User: What is the target, and where does the binder sit?

Model: It is a winged helix-turn-helix transcriptional regulator from Actinomycetes. The site spans helices, strands and loops, mixing positively charged side chains with hydrophobic patches.

User: Here are the sequences.

Target: MLDRIGTKWTSMAVKVLAEAHPQEVRFAELRRRMAGVSQKMLSVTLRGMVRDGLVARRVEPTVPPRVHYRLTDLGLSLEGPLSAIRNWAEEHMAEIDHANARADDLPPDA

Starting 92-residue minibinder: MSERDRLFSQLRALLEEAEKLLKEEEADEGGDVEKLKKELEKIKKRMEKISERAENISNLSEEDKDEFDYLYTDLDFAYGELEEIKRKREAQ

Backbone model:
């Protein structure tokens, strides 16, 4: 479970969908808001989330059809924990960056 | 045939193939896992080529993009169902 919900794309998808909730979001809009995601990677991410019951996929019967996504109640409940982790990371980024800079200055194993 | 027409022809053909395979494999609970694995590898490679081709076409309309997103995500869903059948057979 943590392997799936801990991925960058899952976290970003939950954030975007939660911000729009209760409004559904089109696939193209998700891709636009998720910087760097490929169409393939977004498709795979959303499929996994649908399988896990976190996201609902709906096909609008237009010509051509349009695909919409929204968080389920279970998926929406995940935004709280994920938001807390993102907030923690943002709050401590300078400290983490400082620690990394110190590690980069350490001599190779002797 | 235009690049757009070739793209959608290939995508629709692959979707039909994946859906047919899914129906057959759902009906055959004791099916050959190594055969299914080979079919999945072929489908995956063709999906990757279709995705790459779509990114290289500069003249897709908004309607074409909507249709591509619908068909490709439907295909990927069928692929995921086939992967699950494979995984279950590998387990027992």
């Amino acid at each position: 479970m943590l392997d799936r919900i801990g991925t960058k794309w899952t976290s970003m998808a939950v954030k975007v969908l939660a911000e729009a909730h209760p409004q559904e979001v089109r696939f193209a809009e998700l891709r636009r808001r998720m910087a760097g995601v490929s169409q393939k990677m977004l498709s795979v991410t959303l499929r996994g989330m649908v399988r896990d019951g976190l996201v609902a996929r709906r096909v609008e019967p237009t010509v051509p059809p349009r695909v919409h996504y929204r968080l389920t109640d279970l998926g929406l409940s995940l935004e709280g924990p994920l938001s807390a982790i993102r907030n923690w990371a943002e709050e401590h980024m300078a400290e983490i960056d400082h620690a990394n800079a110190r590690a980069d200055d350490l001599p190779p194993d002797a | 045939m235009s690049e757009r027409d070739r793209l959608f022809s290939q995508l629709r053909a692959l979707l039909e193939e994946a859906e047919k395979l899914l129906k057959e494999e759902e009906a055959d609970e004791g099916g050959d896992v190594e055969k299914l694995k080979k079919e999945l590898e072929k489908i995956k490679k063709r999906m990757e080529k279709i995705s790459e081709r779509a990114e290289n076409i500069s003249n897709l309309s908004e309607e074409d993009k909507d249709e591509f997103d619908y068909l490709y995500t439907d295909l990927d869903f069928a692929y995921g169902e086939l992967e699950e059948i494979k995984r279950k057979r590998e387990a027992q």

How do they meet?

Model: Mostly through binder helix 3, with help from helix 2. Every structure and binding outcome here is a computed prediction, not a measurement. Each round mutates the baseline, the best binder so far.

User: Does S51E+D74E favour binding or disfavour it?

Model: It is predicted to favour it, and becomes the baseline. On helix 2, Glu51 rests against target Lys40, which serine only grazed, although binder Glu48 loses its salt bridge to that lysine. On helix 3, Glu74 keeps the salt bridge to target Arg57. Longer reach may help at either position.

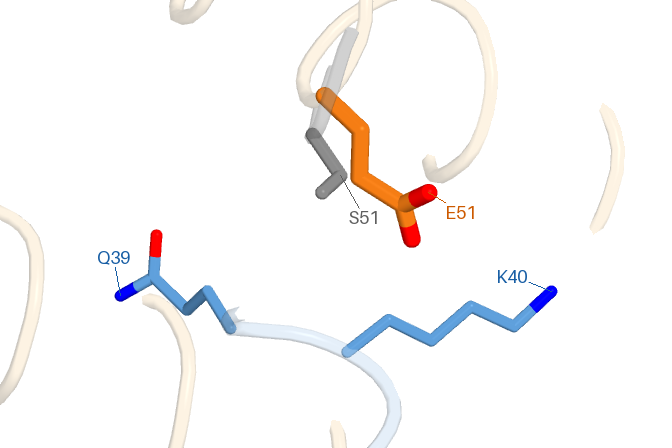
S51E beside target Gln39 and Lys40, with the old side chain gray, the new one orange and target residues blue. Dashes in these pictures mark polar contacts in a single prediction; the text follows the consensus of the predictions, so the two can differ.

User: True or false: D69N+G80D would outperform the baseline.

Model: False, it is predicted to underperform badly. In the baseline's helix 3, Asp69 touches target Phe27 and hydrogen-bonds to Gln39, while Gly80 skims target Arg47. The variant cannot be placed reliably, so contacts offer no explanation.

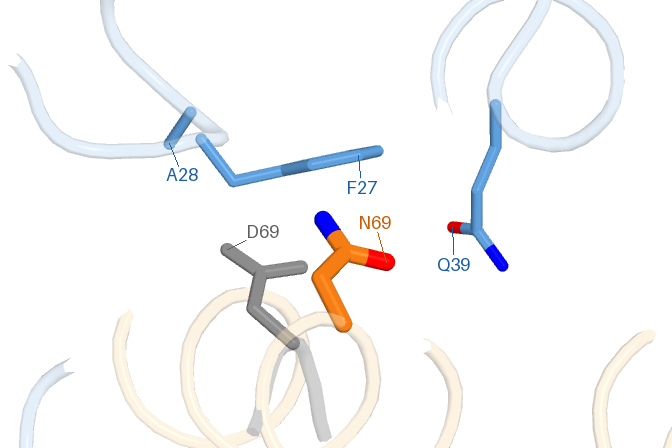
D69N with target Phe27, Ala28 and Gln39.

User: Is binding gained or reduced with F68N?

Model: Gained, by a large predicted margin, and Asn68 stays. On helix 3, phenylalanine lay against target Gln39, whereas asparagine hydrogen-bonds to it. A small amide probably suits this polar neighbour better, even though binder Glu51 loses contact with target Lys40 and binder Asp69 loses its bond to Gln39.

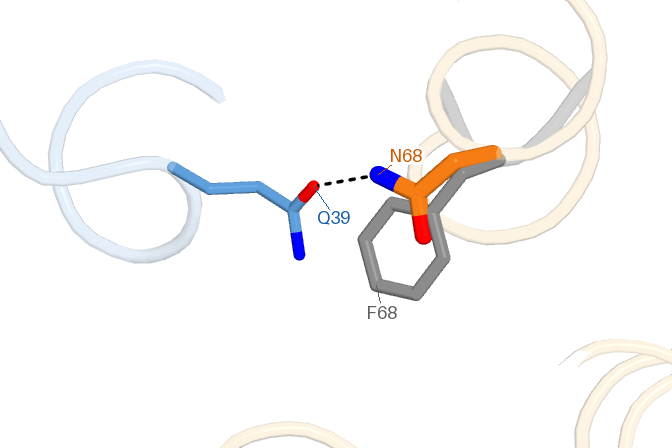
F68N with target Gln39.

User: On this baseline, is D69N+G80D expected to enhance or reduce affinity?

Model: It is expected to reduce it. Position 69 still touches target Phe27, and Asp80 adds salt bridges to target Arg47 and Arg51. However, binder Asp76 loses packing on target Ser43 and a backbone hydrogen bond with Arg47, and binder Glu84 stops packing against Arg51. The added acid may disturb its neighbours.

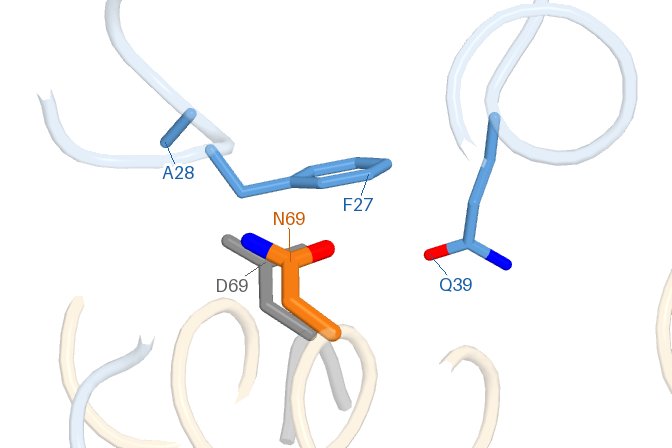
D69N near target Phe27, Ala28 and Gln39.

User: I'm curious whether E67P+Y72W leaves the target bound more firmly.

Model: No, far less firmly in the model. Tyr72 lay against target Gln39, Lys40 and Ser43, but tryptophan keeps only Gln39. Pro67 still meets target Pro64, while binder Glu63 no longer does. Proline may distort helix 3, and the larger ring may fit poorly.

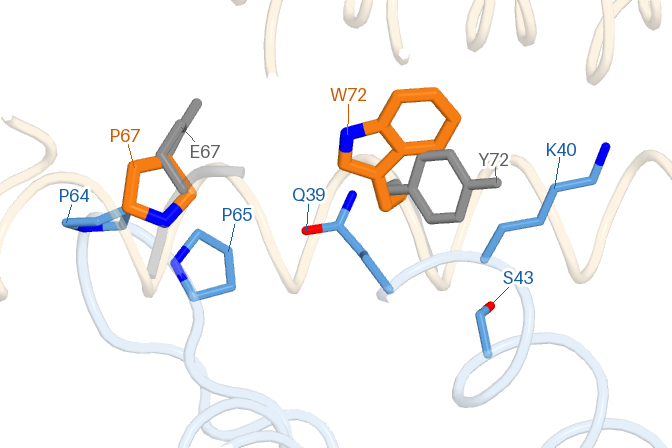
E67P+Y72W with target Gln39, Lys40, Ser43, Pro64 and Pro65.

User: Does E51Y+D66S+Y72M+E81H favour binding or disfavour it?

Model: The prediction strongly disfavours it, and gives no dependable arrangement. The replaced residues supplied a hydrogen bond to target Gln39 (Glu51), salt bridges to target Arg26 and Arg66 (Asp66), ring packing (Tyr72) and a salt bridge to target Arg51 (Glu81). Stripping acids from a positive site's partner is plausibly costly.

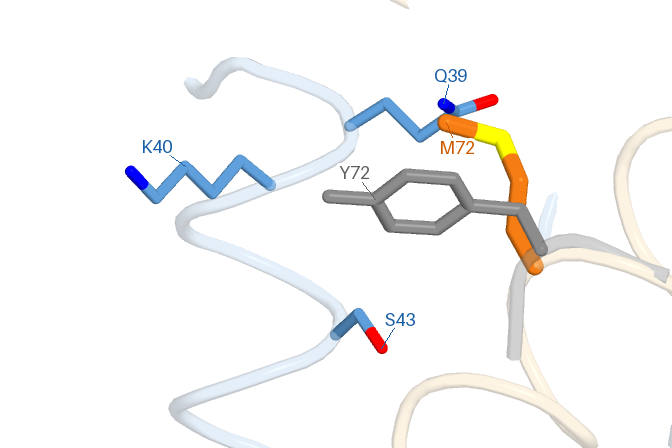
Y72M, laid onto the earlier design's pose, with target Gln39, Lys40 and Ser43.

User: True or false: E51Y+Y72F would beat the baseline.

Model: False, its predicted binding is much weaker. Tyr51 trades a hydrogen bond to target Gln39 for packing against Lys40, while Phe72 keeps tyrosine's partners. Losing the acid at 51, the hydroxyl at 72, or both could be responsible.

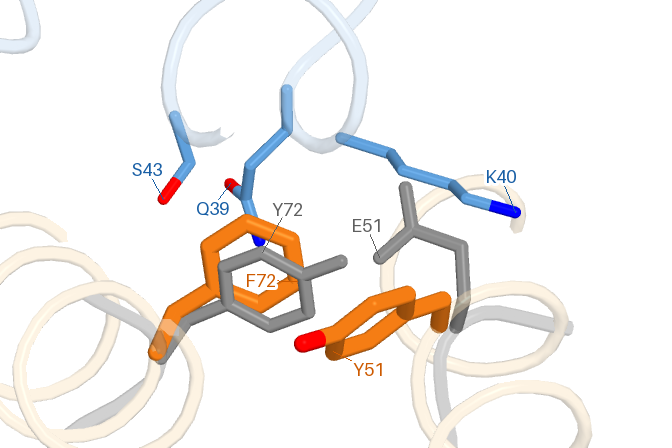
E51Y+Y72F with target Gln39, Lys40 and Ser43.

User: Is binding gained or reduced with E63K+Y72F+E74D+E84F?

Model: Reduced, according to the prediction. These helix 3 positions all keep their partners: Lys63 meets target Pro64, Phe72 the same patch as before, Asp74 target Arg57, and Phe84 target Arg51. Contacts don't explain the drop, though the binder does lose negative charge.

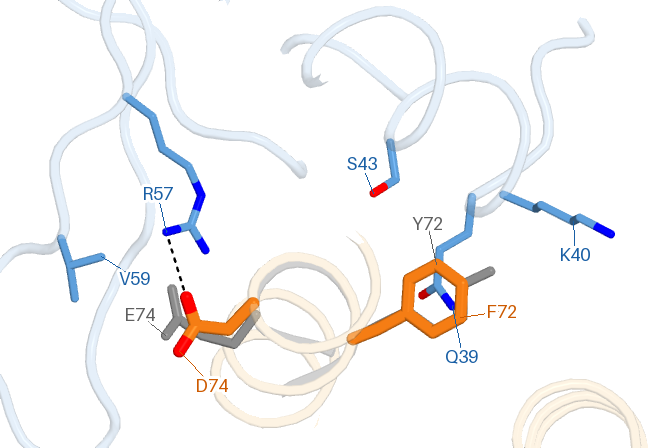
Y72F+E74D with target Gln39, Lys40, Ser43, Arg57 and Val59.

User: Is E63W+D69N+F77M+A78K expected to be affinity-enhancing or affinity-reducing?

Model: Expected to be enhancing, and all four carry forward. Trp63 extends from target Pro64 to Val63. Flexible Met77 lies along target Arg47 and Arg57, where phenylalanine only brushed Arg47. Asn69 stays against target Phe27, Lys78 has no lasting contact, and binder Glu84 loses packing on target Arg51. Broader packing at 63 and 77 may explain the gain, but no mutation is isolated.

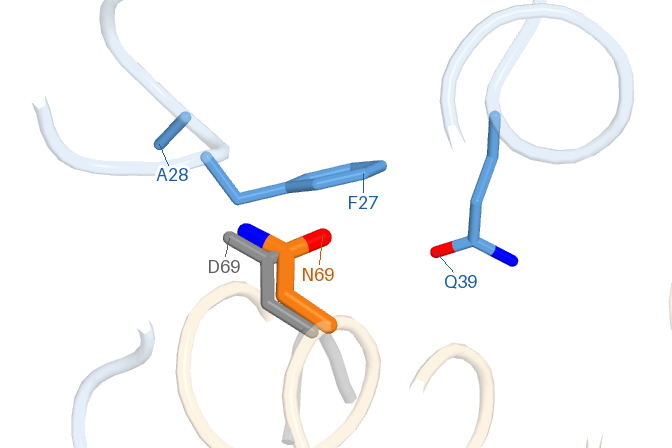
D69N beside target Phe27, Ala28 and Gln39.

User: I wonder whether E67Y+D76T holds the target more firmly.

Model: No, less firmly, as modelled. Thr76 touches target Ser43, Val44 and Arg47, but lacks aspartate's hydrogen bond to Ser43 and salt bridge to Arg47. Tyr67 still meets target Pro64, and binder Asn68 loses its bond to target Gln39. New hydrogen bonds from binder Glu51 and Gly80 apparently don't compensate.

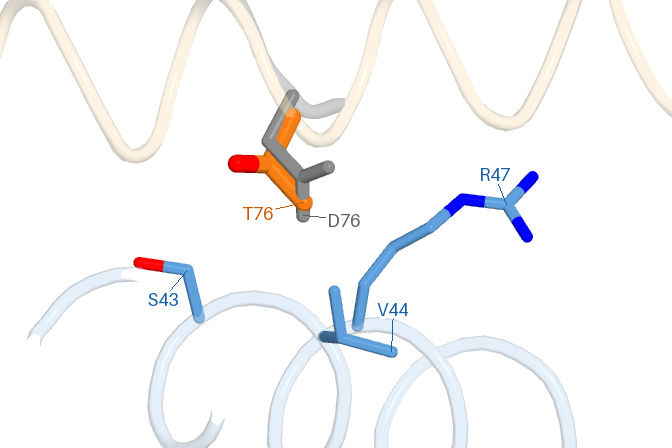
D76T with target Ser43, Val44 and Arg47.

User: Does Y70W+M77G favour binding or disfavour it?

Model: It heavily disfavours predicted binding. Trp70 covers target Val59, Pro65 and Val67, as tyrosine did. Gly77 gives up methionine's packing on target Arg47 and Arg57 and may loosen helix 3, although tryptophan's bulk could also contribute.

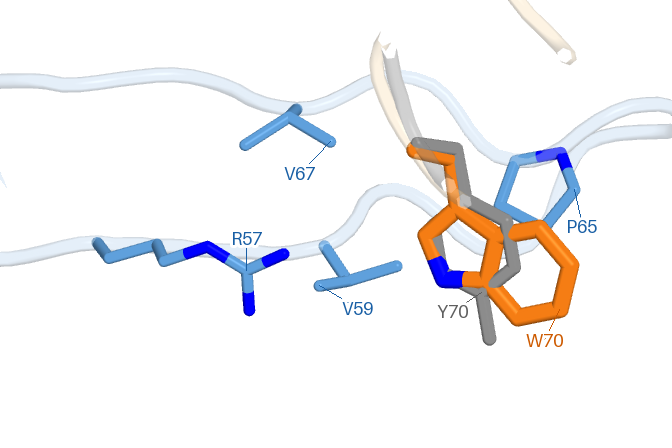
Y70W with target Arg57, Val59, Pro65 and Val67.

User: True or false: D28S+N69D+T73S+M77W would outperform the baseline.

Model: False, it is predicted to fall far short. Ser73 keeps the hydrogen bond to target Arg57 but, lacking threonine's methyl, loses Phe27. Trp77 exchanges target Arg57 for Val50. These losses may outweigh Asp69's new salt bridge to target Arg31 and hydrogen bond to Gln39. Binder loop position 28 has no stable contact either way.

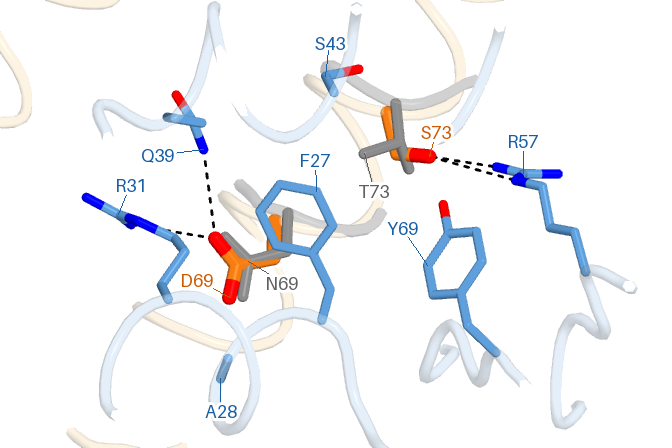
N69D+T73S with target Phe27, Arg31, Gln39 and Arg57.

User: Is binding gained or reduced with E51S+N68Y+N69G+G80A?

Model: Sharply reduced in the prediction, with no trustworthy placement. Previously, Glu51 and Asn68 hydrogen-bonded to target Gln39, Asn69 touched target Phe27, and Gly80 grazed target Arg47. An aromatic at 68 may undo the benefit of F68N, but the other mutations could matter too.

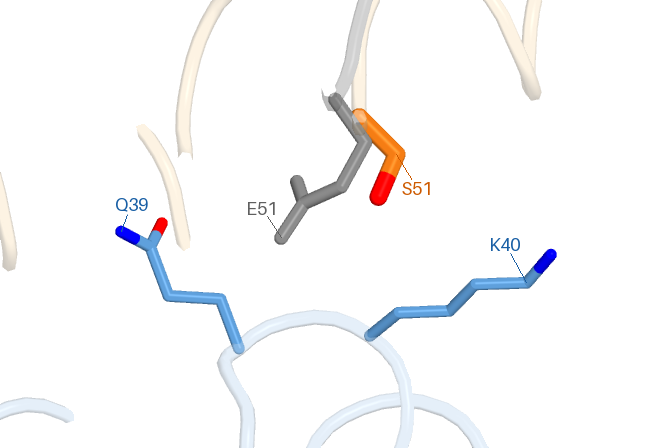
E51S with target Gln39 and Lys40.

User: Is Y70I expected to enhance or reduce affinity?

Model: It is expected to reduce it greatly. Tyr70 spreads across the hydrophobic patch of target Val59, Pro65 and Val67, and with isoleucine no convincing complex emerges. Hydrophobicity alone seems insufficient: a shorter, branched side chain probably cannot replace the flat ring.

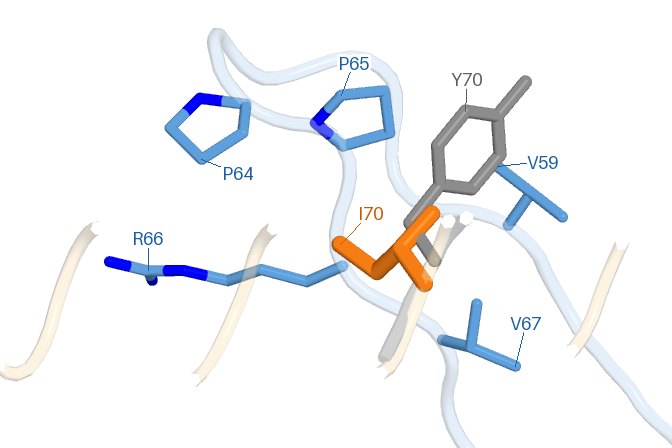
Y70I with target Val59, Pro64, Pro65, Arg66 and Val67.

User: I'm curious whether Y72H+E74D binds the target more firmly.

Model: No, predicted binding is far weaker. His72 hydrogen-bonds to target Gln39 but leaves Lys40 and Ser43, while Asp74 still pairs with target Arg57. Binder Asp76 switches its salt bridge from target Arg47 to Lys40. Despite added contacts from binder Glu51 and Met77, the smaller ring or shorter acid may shift the interface unfavourably.

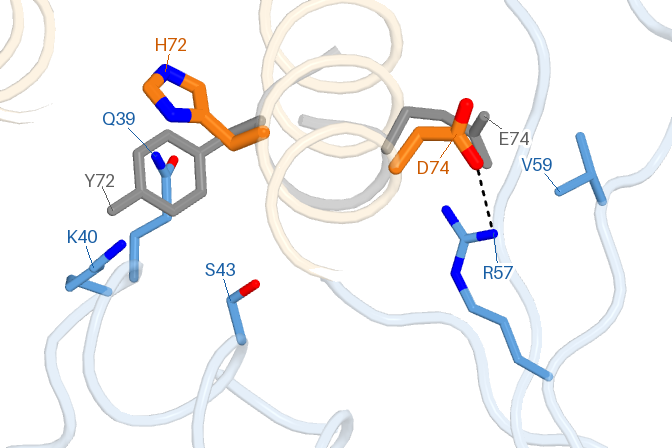
Y72H+E74D with target Gln39, Lys40, Ser43, Arg57 and Val59.

User: Does E48P+E67W favour binding or disfavour it?

Model: It favours computed binding and becomes the baseline. Trp67 covers target Pro64 and Pro65, where glutamate reached only Pro64, and aromatic rings generally stack well on proline. On helix 2, Pro48 gives up a marginal contact with target Lys40, while binder Glu55 gains a hydrogen bond to the backbone of target Gln39. Either mutation could contribute.

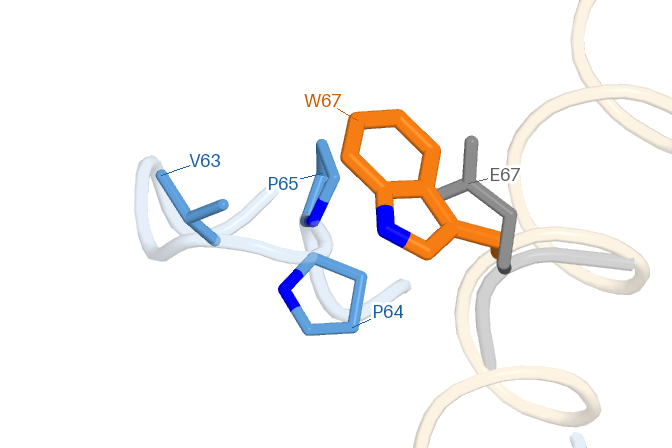
E67W with target Val63, Pro64 and Pro65.

User: True or false: T73D+E74V would beat the baseline.

Model: False, it is predicted to bind far more weakly. Asp73 takes over the salt bridge to target Arg57 but loses Phe27, and Val74 has no regular partner. Binder Tyr70 also leaves target Val59, and binder Tyr72 leaves target Ser43. Moving the acid seems to cost packing, despite a new backbone hydrogen bond between binder Asn68 and target Gln39.

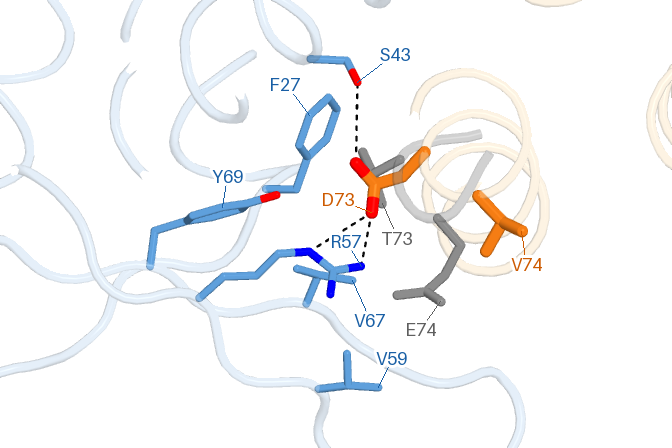
T73D+E74V with target Phe27, Ser43, Arg57 and Val59.

User: Is binding gained or reduced with W67Y+N69F?

Model: Reduced, the model suggests. Tyr67 keeps target Pro64 but loses Pro65. Phe69 touches target Phe27, Ala28 and Gln39, but cannot make asparagine's hydrogen bond to Gln39. Binder Asp66 and Asp76 also lose some packing. Together, these losses may outweigh binder Trp63's new hydrogen bond to the backbone of target Val63.

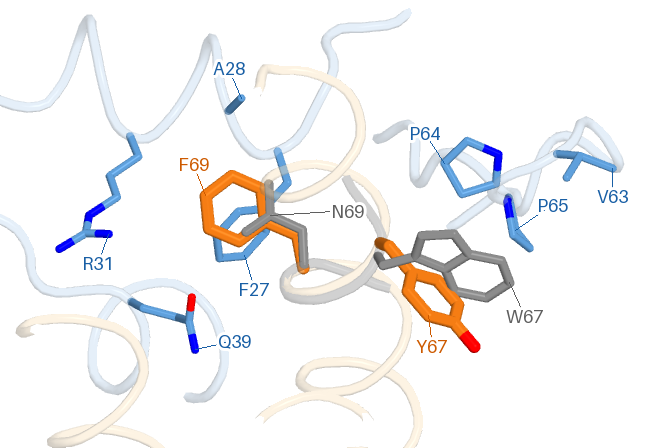
W67Y+N69F with target Phe27, Ala28, Gln39, Pro64 and Pro65.

User: Which design is best overall?

Model: The baseline reached with E48P+E67W, whose modelled interface is confident and whose predicted binding is far better than the start's. It carries E48P+S51E+E63W+E67W+F68N+D69N+D74E+F77M+A78K.

Final sequence: MSERDRLFSQLRALLEEAEKLLKEEEADEGGDVEKLKKELEKIKKRMPKIEERAENISNLSEWDKDWNNYLYTELDMKYGELEEIKRKREAQ

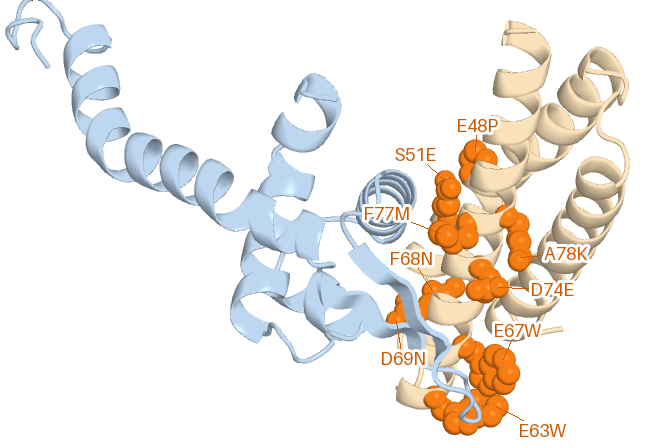
The final complex, with the target pale blue, the binder pale orange and side chains that differ from the start as orange spheres.

User: What does this target want from a binder?

Model: The predictions favour a helix that offers acids to the arginines and rings to the neighbouring surfaces. Binder Asp66 pairs with target Arg26 and Arg66, binder Glu74 with target Arg57, binder Asp76 with target Arg47, and binder Glu84 with target Arg51. Helix 2 adds Glu51 and Glu55 near target Gln39 and Lys40.

The clearest evidence, from single mutations, favours tyrosine over isoleucine at binder position 70 and asparagine over phenylalanine at 68, although Asn68's hydrogen bond does not persist in the final model. Combined mutations suggest tryptophans at 63 and 67 against the target's proline loop, tyrosine at 72, threonine at 73 for both packing and hydrogen bonding, and methionine at 77.

The predictions discourage replacing binder Tyr70, Tyr72 or Thr73, removing the acids at 66, 74 or 76, or substituting Gly80, though most of that evidence comes from combinations. An extra salt bridge appears not to be worth disturbing the contacts around it.